Notebook: stepwise side-chain swaps in an antibody Fv against a YybH family protein

The target was a bacterial YybH family protein, and the sequence used may be one domain of it. The binder was an antibody Fv, with heavy chain HC and light chain LC. Every structure and every binding outcome below was computed; none was measured.

Target sequence: MPANEPEQLHRLFEQAFNAGDLEALMELYEPDAALIPQPGVTVEGSDGIREALRWFLDRRGQISLDTTLSLRVGDLAYLSNRWTLTGGTMPDGSPAALGATTAEVARRQDDGSWLYVIDNAWGDQATA

Starting binder, HC then LC: VH: QVQLQESGPGLVAPSQSLSITCTVSGFSLSDYIVNWVRQPPGKGLEWLGMINYAGNTDYNSALKSRLSISKDNSKSQVFLKMNSLHTDDTARYYCARGRVASLDYWGQGTTLTVSS VL: DIVLTQSPASLSASVGETVTITCRASGNIKYSLAWYQQKQGKSPQLLVYSADNLLDGVPSRFSGSGSGTQYSLKINSLQPEDFGSYYCQHNYNRKFTFGGGTKLEIK

Residues were numbered sequentially along each chain shown. The site was mostly helical, with a short strand stretch and nearby loops. It mixed acidic residues (Glu14, Glu23, Glu27, Asp66), basic ones (Arg11, Arg50, Arg60) and nonpolar ones (Met1, Leu12, Ala16, Ala19, Leu22). In the starting model, the HC loops faced Met1, Asp21, Glu23, Glu27 and Arg60, while the LC loops lay over Arg11, Glu14, Gln15 and the strand around Ser64 to Asp66. Each candidate was compared with the incumbent, the running best at that moment.

1. The first candidate carried one swap in CDR-H3, HC aspartate 104 to proline. Predicted binding to the target after this swap: about unchanged, so the incumbent stayed. Asp104 had made only slight contact with target Met1, and Pro104 made no steady contact at all. Elsewhere, HC Asp31 now rested against target Glu23 and LC Arg94 against Ala19. With so little contact at stake, a neutral result was probably to be expected.

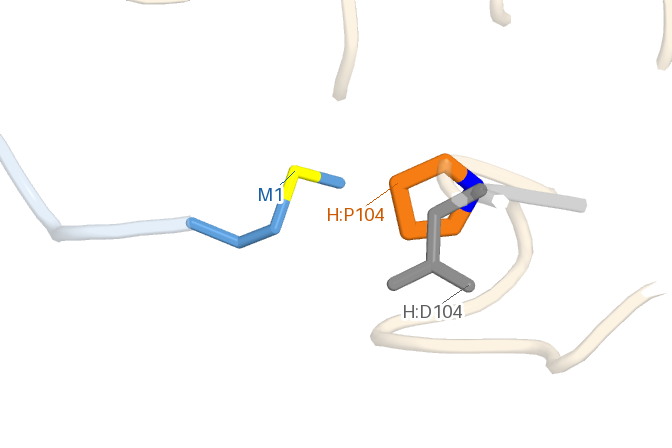
HC aspartate 104 to proline, with the old side chain in gray, the new one in orange and target Met1 in blue. Dashes in these pictures mark polar contacts in a single prediction; a bond that most other predictions lack is treated as absent in the text.

2. Three swaps went in together: HC valine 100 to alanine in CDR-H3, LC serine 32 to valine in CDR-L1, and LC arginine 94 to phenylalanine in CDR-L3. The trio in the binder was predicted to weaken binding to the target greatly, and the incumbent stayed. Before, Val100 had lain on target Met1 and Leu12, with its backbone hydrogen-bonded to Asp21; Ser32 had sat on Gln15, and Arg94 against Arg60 despite their like charges. The model could not place the variant reliably, so its new contacts were unknown and no single swap could be blamed.

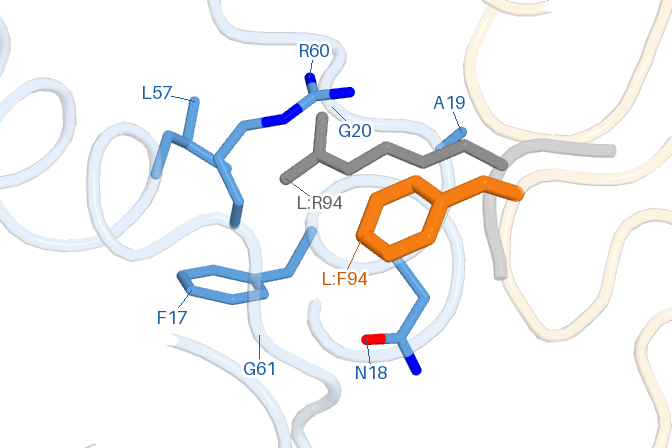
LC arginine 94 to phenylalanine, with target Phe17, Asn18, Ala19, Gly20, Leu57, Arg60 and Gly61.

3. Another trio followed: HC aspartate 58 to valine in CDR-H2, HC alanine 101 to leucine in CDR-H3, and LC serine 32 to threonine. Together, these swaps within the binding region were predicted to disfavor binding strongly, and the incumbent stayed. Asp58 had formed a salt bridge with target Arg60, which an uncharged valine cannot do. Ala101 had only grazed Gln15 and Ala19, and Ser32 had sat on Gln15. Once more the modelled placement was unreliable, so the lost charge pair was a plausible contributor but not a proven one.

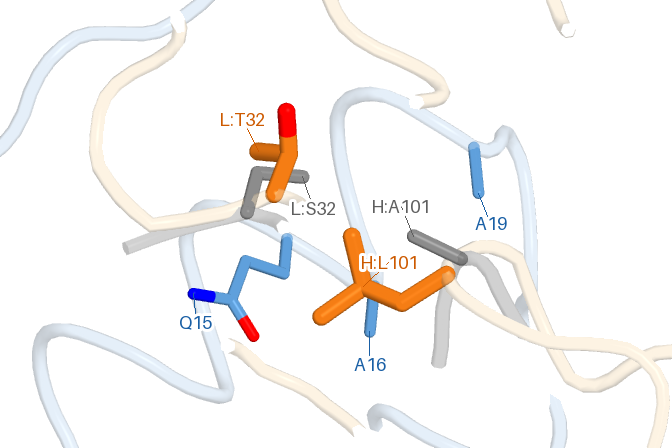
HC alanine 101 to leucine and LC serine 32 to threonine, laid onto the earlier design's pose, with target Gln15, Ala16 and Ala19.

4. This candidate had LC tyrosine 31 to proline in CDR-L1. The computed verdict on the swap was binding about unchanged, and the incumbent was kept. Tyr31 had lain on target Arg11 while its backbone hydrogen-bonded to Gln15, and Pro31 kept both contacts. Around it, HC Thr57 gained a backbone hydrogen bond to Arg60 and LC Asn91 one to the backbone of Ala19, while LC Tyr49 lost its hydrogen bond to the backbone of Pro2. The retained contacts suggested that the aromatic ring itself added little here.

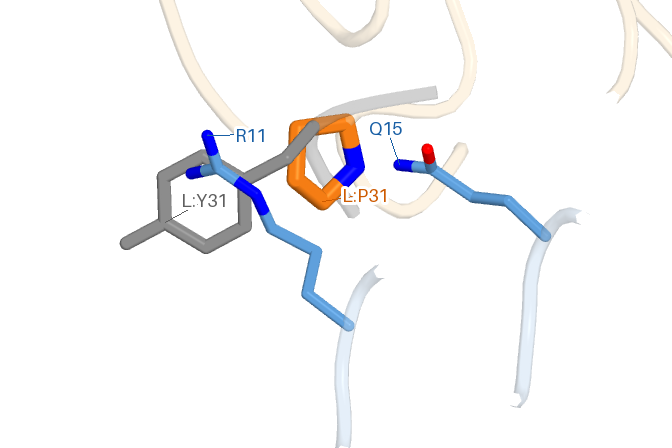
LC tyrosine 31 to proline, with target Arg11 and Gln15.

5. HC valine 100 to alanine was now tried alone. The variant's predicted binding outperformed the incumbent by a large margin, and the swap was carried forward. Val100 had lain on target Met1 and Leu12; Ala100 sat on Ala16 instead, and the backbone hydrogen bond to Asp21 remained. The likely reason was size, a smaller side chain suiting a close approach to the helix. The result also made this swap an unlikely culprit in candidate 2.

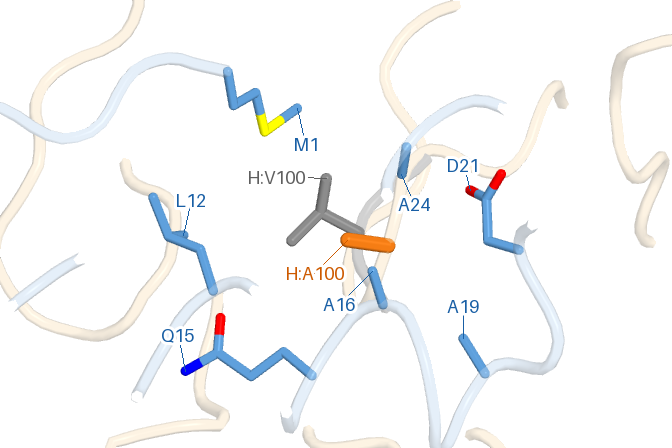
HC valine 100 to alanine, with target Met1, Leu12, Gln15, Ala16, Ala19, Asp21 and Ala24.

6. Next came HC arginine 99 to histidine, in CDR-H3. Predicted binding after the swap: greatly reduced, and the incumbent stayed. Arg99 had lain on target Met1 and formed a salt bridge with Glu27. In the new model the whole binder moved, leaving His99 against Met90 and Leu98, away from the original site. HC Ala100 lost Ala16, and LC Tyr49 lost Leu12. Histidine is mostly uncharged at neutral pH, so a weaker hold on Glu27 may have let the pose drift.

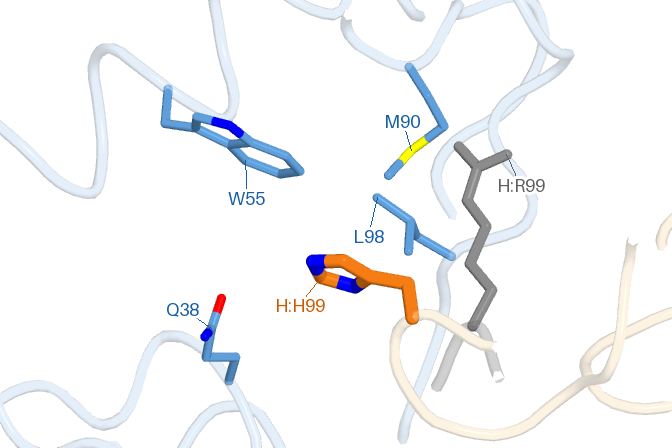
HC arginine 99 to histidine, with the old binder laid onto the new pose, and target Gln38, Trp55, Met90 and Leu98.

7. HC aspartate 104 was revisited, this time to glycine. The swap in the binder was predicted to weaken binding greatly, and the incumbent stayed. Asp104 had only grazed target Met1, and Gly104 made no steady contact. The larger changes were nearby: HC Arg99 lost both Met1 and its salt bridge with Glu27, and Ala100 lost Ala16, while Ala101 gained Ala16 and a backbone hydrogen bond to Asp21. Losing the Arg99 contacts probably mattered most. The contacts did not show why proline had been tolerated here, though it was tested before alanine 100 came in.

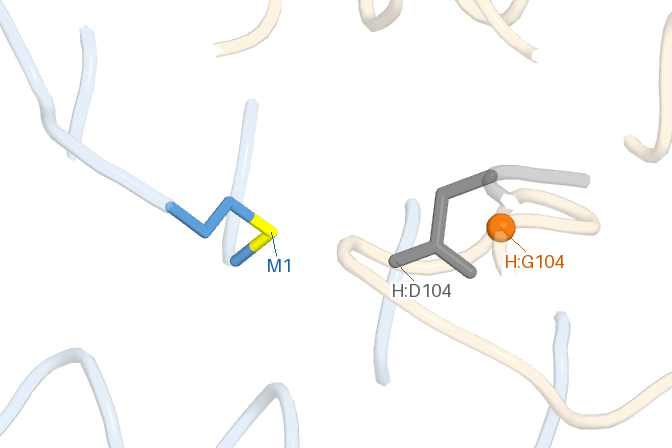
HC aspartate 104 to glycine, with target Met1.

8. This candidate had LC asparagine 53 to serine in CDR-L2. The swap within the binding region was predicted to favor binding, a plain gain, and it was carried forward. In the incumbent, Asn53 had hydrogen-bonded to target Gln8; the shorter Ser53 made no steady contact. Meanwhile, LC Asn91 gained packing on Ala19 and a hydrogen bond to its backbone, and LC Arg94 settled on Gly20. The gain therefore seemed to come from these neighbors rather than from serine's own contacts.

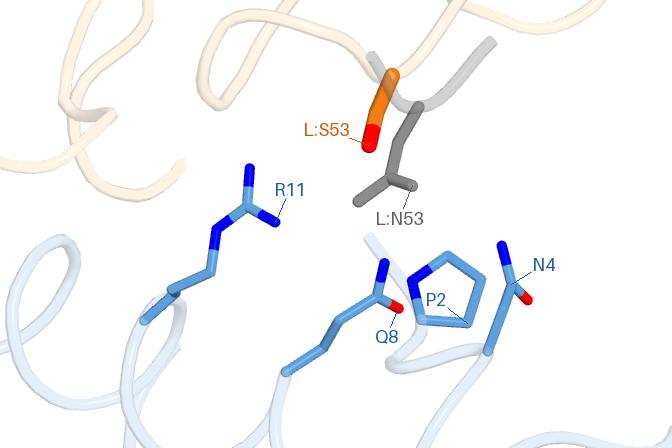
LC asparagine 53 to serine, with target Pro2, Asn4, Gln8 and Arg11.

9. LC asparagine 93 to threonine, in CDR-L3, was next. The computed verdict was reduced binding, a plain loss, and the incumbent stayed. Asn93 had lain on target Gln62 with a backbone hydrogen bond to it; Thr93 only grazed that residue. LC Tyr92 took up a backbone hydrogen bond to Gln62 but lost its packing there, and LC Asn91 lost its contacts with Ala19. This thinning of contacts along CDR-L3 was the likely cause.

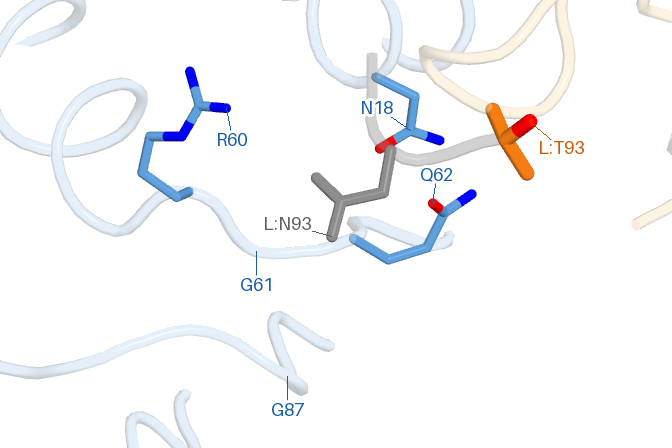
LC asparagine 93 to threonine, with target Asn18, Arg60, Gly61, Gln62 and Gly87.

10. HC arginine 99 to histidine was repeated on the newer incumbent. The variant's predicted binding fell far below the running best, which stayed. This time the contacts remained at the original site: His99 lay on target Ala24 and hydrogen-bonded to Glu27, in place of arginine's packing on Met1 and salt bridge with Glu27. HC Tyr32, Ile33 and Tyr53 gained packing, but Ala100 lost Ala16. A hydrogen bond from a mostly neutral side chain was probably a poor substitute for a full charge pair.

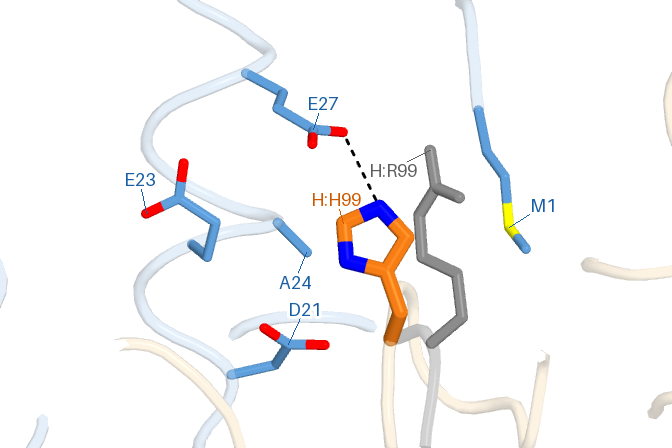
HC arginine 99 to histidine, with target Met1, Asp21, Glu23, Ala24 and Glu27.

11. HC aspartate 31 to arginine, in CDR-H1, followed. Predicted binding after the swap: improved, a plain gain, and it was carried forward. Asp31 had sat near target Glu23, negative beside negative. Arg31 lay on Glu23 and formed a salt bridge with it, though it also came near the like-charged Arg50. Turning a repulsion into an attraction was the likely reason.

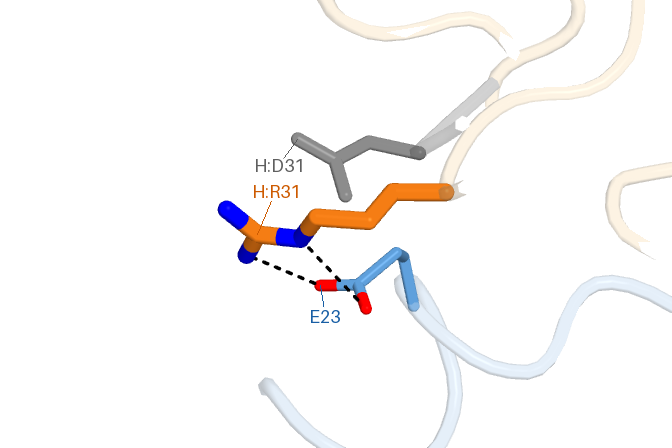
HC aspartate 31 to arginine, with target Glu23.

12. LC serine 32 to valine was now tested alone. The swap in the binder was predicted to weaken binding greatly, and the incumbent stayed. Both Ser32 and Val32 lay on target Gln15, so the contacts did not explain the drop. Valine's greater bulk, or its lack of a polar group beside a polar glutamine, may have been the cost. The result made this swap a suspect in candidate 2.

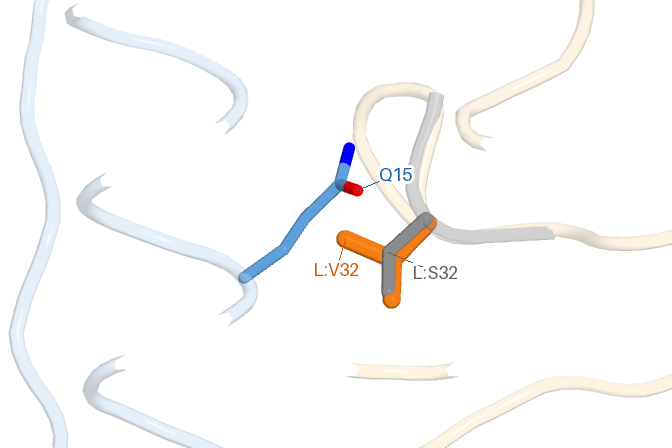
LC serine 32 to valine, with target Gln15.

13. HC arginine 99 was changed again, to isoleucine. This swap within the binding region was predicted to disfavor binding strongly, and the incumbent stayed. Ile99 kept the packing on target Met1 and added Ala24, but it could not form the salt bridge with Glu27. LC Leu55 gained Met1, and LC Arg94 exchanged Arg60 for Ala19. Since nonpolar packing survived, the missing positive charge was the likely cause.

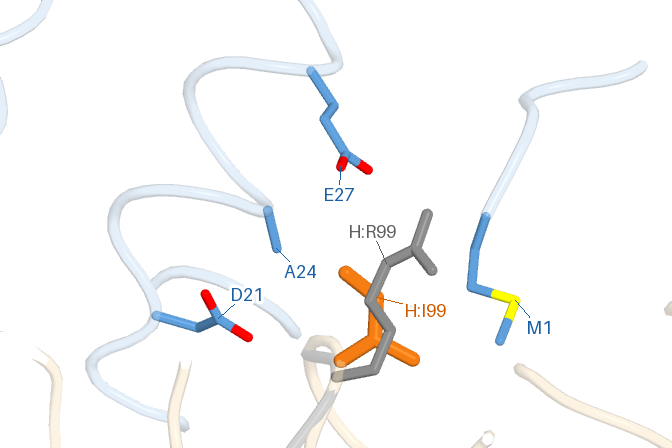
HC arginine 99 to isoleucine, with target Met1, Asp21, Ala24 and Glu27.

14. This candidate had LC aspartate 52 to glutamine in CDR-L2. The computed verdict was binding about unchanged, and the incumbent stayed. Asp52 had formed a salt bridge with target Arg11; the neutral Gln52 only grazed it, and LC Ser50 lost its backbone hydrogen bond to the same residue. That charge pair apparently contributed little to predicted binding.

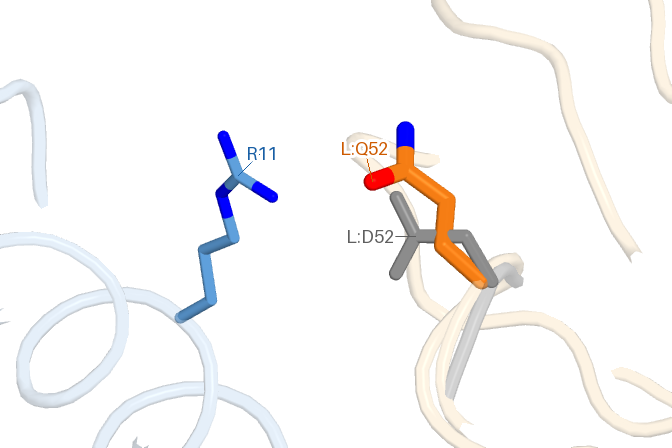
LC aspartate 52 to glutamine, with target Arg11.

15. Three swaps were combined: HC tyrosine 32 to lysine in CDR-H1, HC serine 102 to threonine in CDR-H3, and LC tyrosine 92 to asparagine in CDR-L3. The variant's predicted binding outperformed the incumbent, a plain gain, and all three were carried forward. Tyr32 had lain on target Glu23, whereas Lys32 formed a salt bridge with Glu27. Ser102 had grazed Met1, and Thr102 packed against it. Tyr92 had lain on Gln62, which Asn92 only grazed. The added positive charge facing Glu27 was a plausible help, but the swaps were never separated.

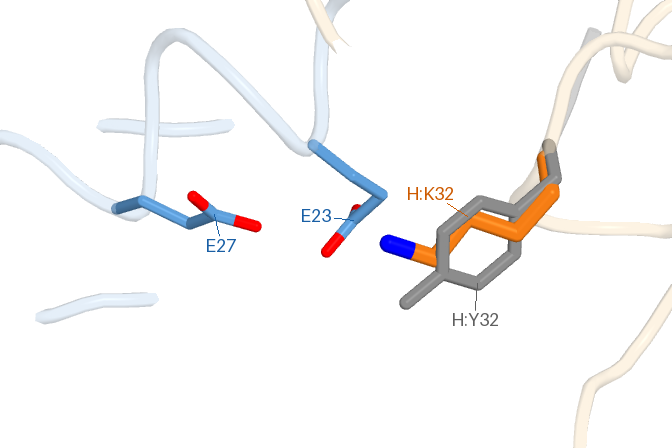
HC tyrosine 32 to lysine, with target Glu23 and Glu27.

16. LC tyrosine 31 was revisited, now to lysine. Predicted binding after the swap: about unchanged, and the incumbent stayed. Lys31 still lay on target Arg11, now with like charges close together, and its backbone still hydrogen-bonded to Gln15. As with proline, the retained contacts probably explained the tolerance.

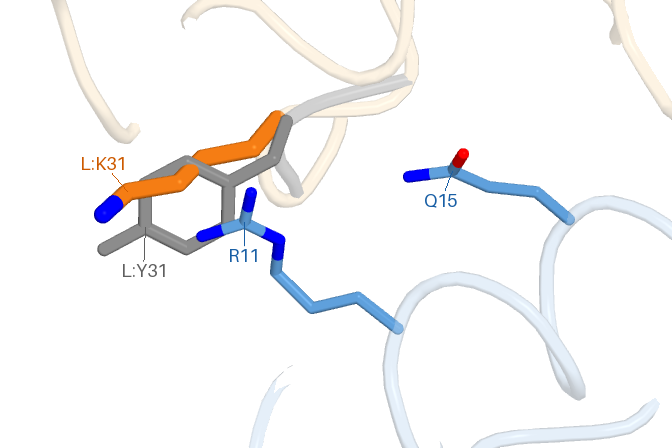
LC tyrosine 31 to lysine, with target Arg11 and Gln15.

17. The last candidate combined HC tyrosine 53 to phenylalanine in CDR-H2 with HC arginine 99 to methionine and HC alanine 101 to tyrosine in CDR-H3. The trio in the binder was predicted to weaken binding greatly, and the incumbent stayed. Tyr53 had lain on target Leu22, Arg99 had held Met1 and Glu27, and Ala101 had grazed Gln15 and Ala19. The variant had no reliable modelled placement. Loss of arginine's charge was a likely contributor, given the single swaps there, but the other two were not isolated.

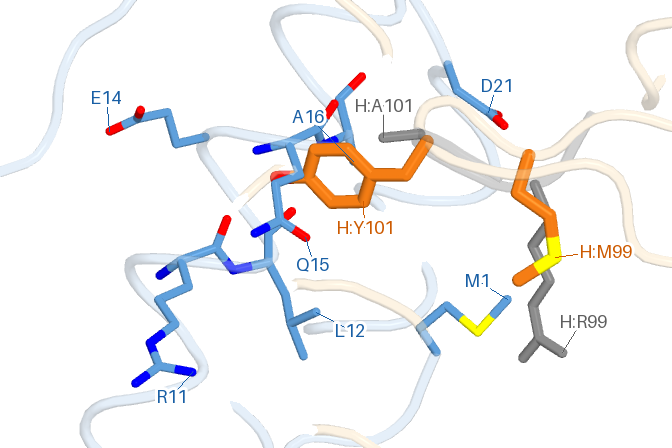
HC alanine 101 to tyrosine and HC arginine 99 to methionine, laid onto the earlier design's pose, with target Met1, Arg11, Leu12, Glu14, Gln15, Ala16 and Asp21.

The overall best was the incumbent set by candidate 15, predicted to bind far better than the starting design. It carried HC Arg31, Lys32, Ala100 and Thr102, and LC Ser53 and Asn92.

Final binder, HC then LC: VH: QVQLQESGPGLVAPSQSLSITCTVSGFSLSRKIVNWVRQPPGKGLEWLGMINYAGNTDYNSALKSRLSISKDNSKSQVFLKMNSLHTDDTARYYCARGRAATLDYWGQGTTLTVSS VL: DIVLTQSPASLSASVGETVTITCRASGNIKYSLAWYQQKQGKSPQLLVYSADSLLDGVPSRFSGSGSGTQYSLKINSLQPEDFGSYYCQHNNNRKFTFGGGTKLEIK

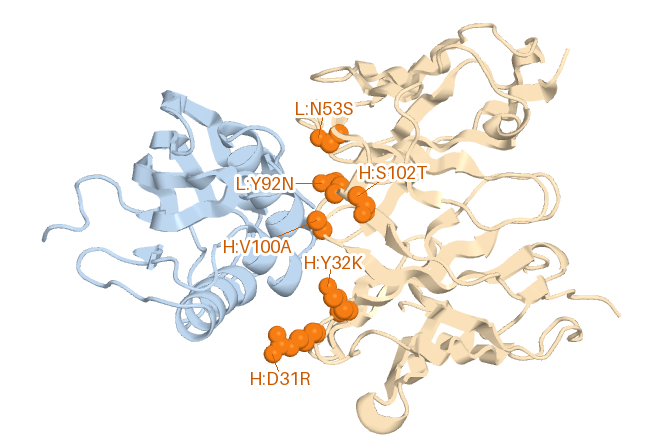
The whole final complex, target in pale blue and binder in pale orange, with the side chains that differ from the start as orange spheres.

What this target wants, as far as the predictions favor it, is positive charge on HC facing its acidic helix. HC 99 should stay arginine, which reaches both Glu27 and Met1; histidine and isoleucine each cost a great deal. HC 31 favors arginine against Glu23, and lysine at HC 32 looks promising beside Glu27, though it arrived with two other swaps. HC 100 favors a small alanine close to Ala16. On LC, position 32 favors serine over valine, position 93 favors asparagine over threonine near Gln62, and position 53 favors serine over asparagine. LC 31 and LC 52 look tolerant, so they offer room for other needs. The predictions advise against glycine at HC 104, against negative charge facing Glu23, and against giving up the arginine at HC 99. Larger residues at HC 101 appeared only in failed combinations, so caution there is reasonable but unproven.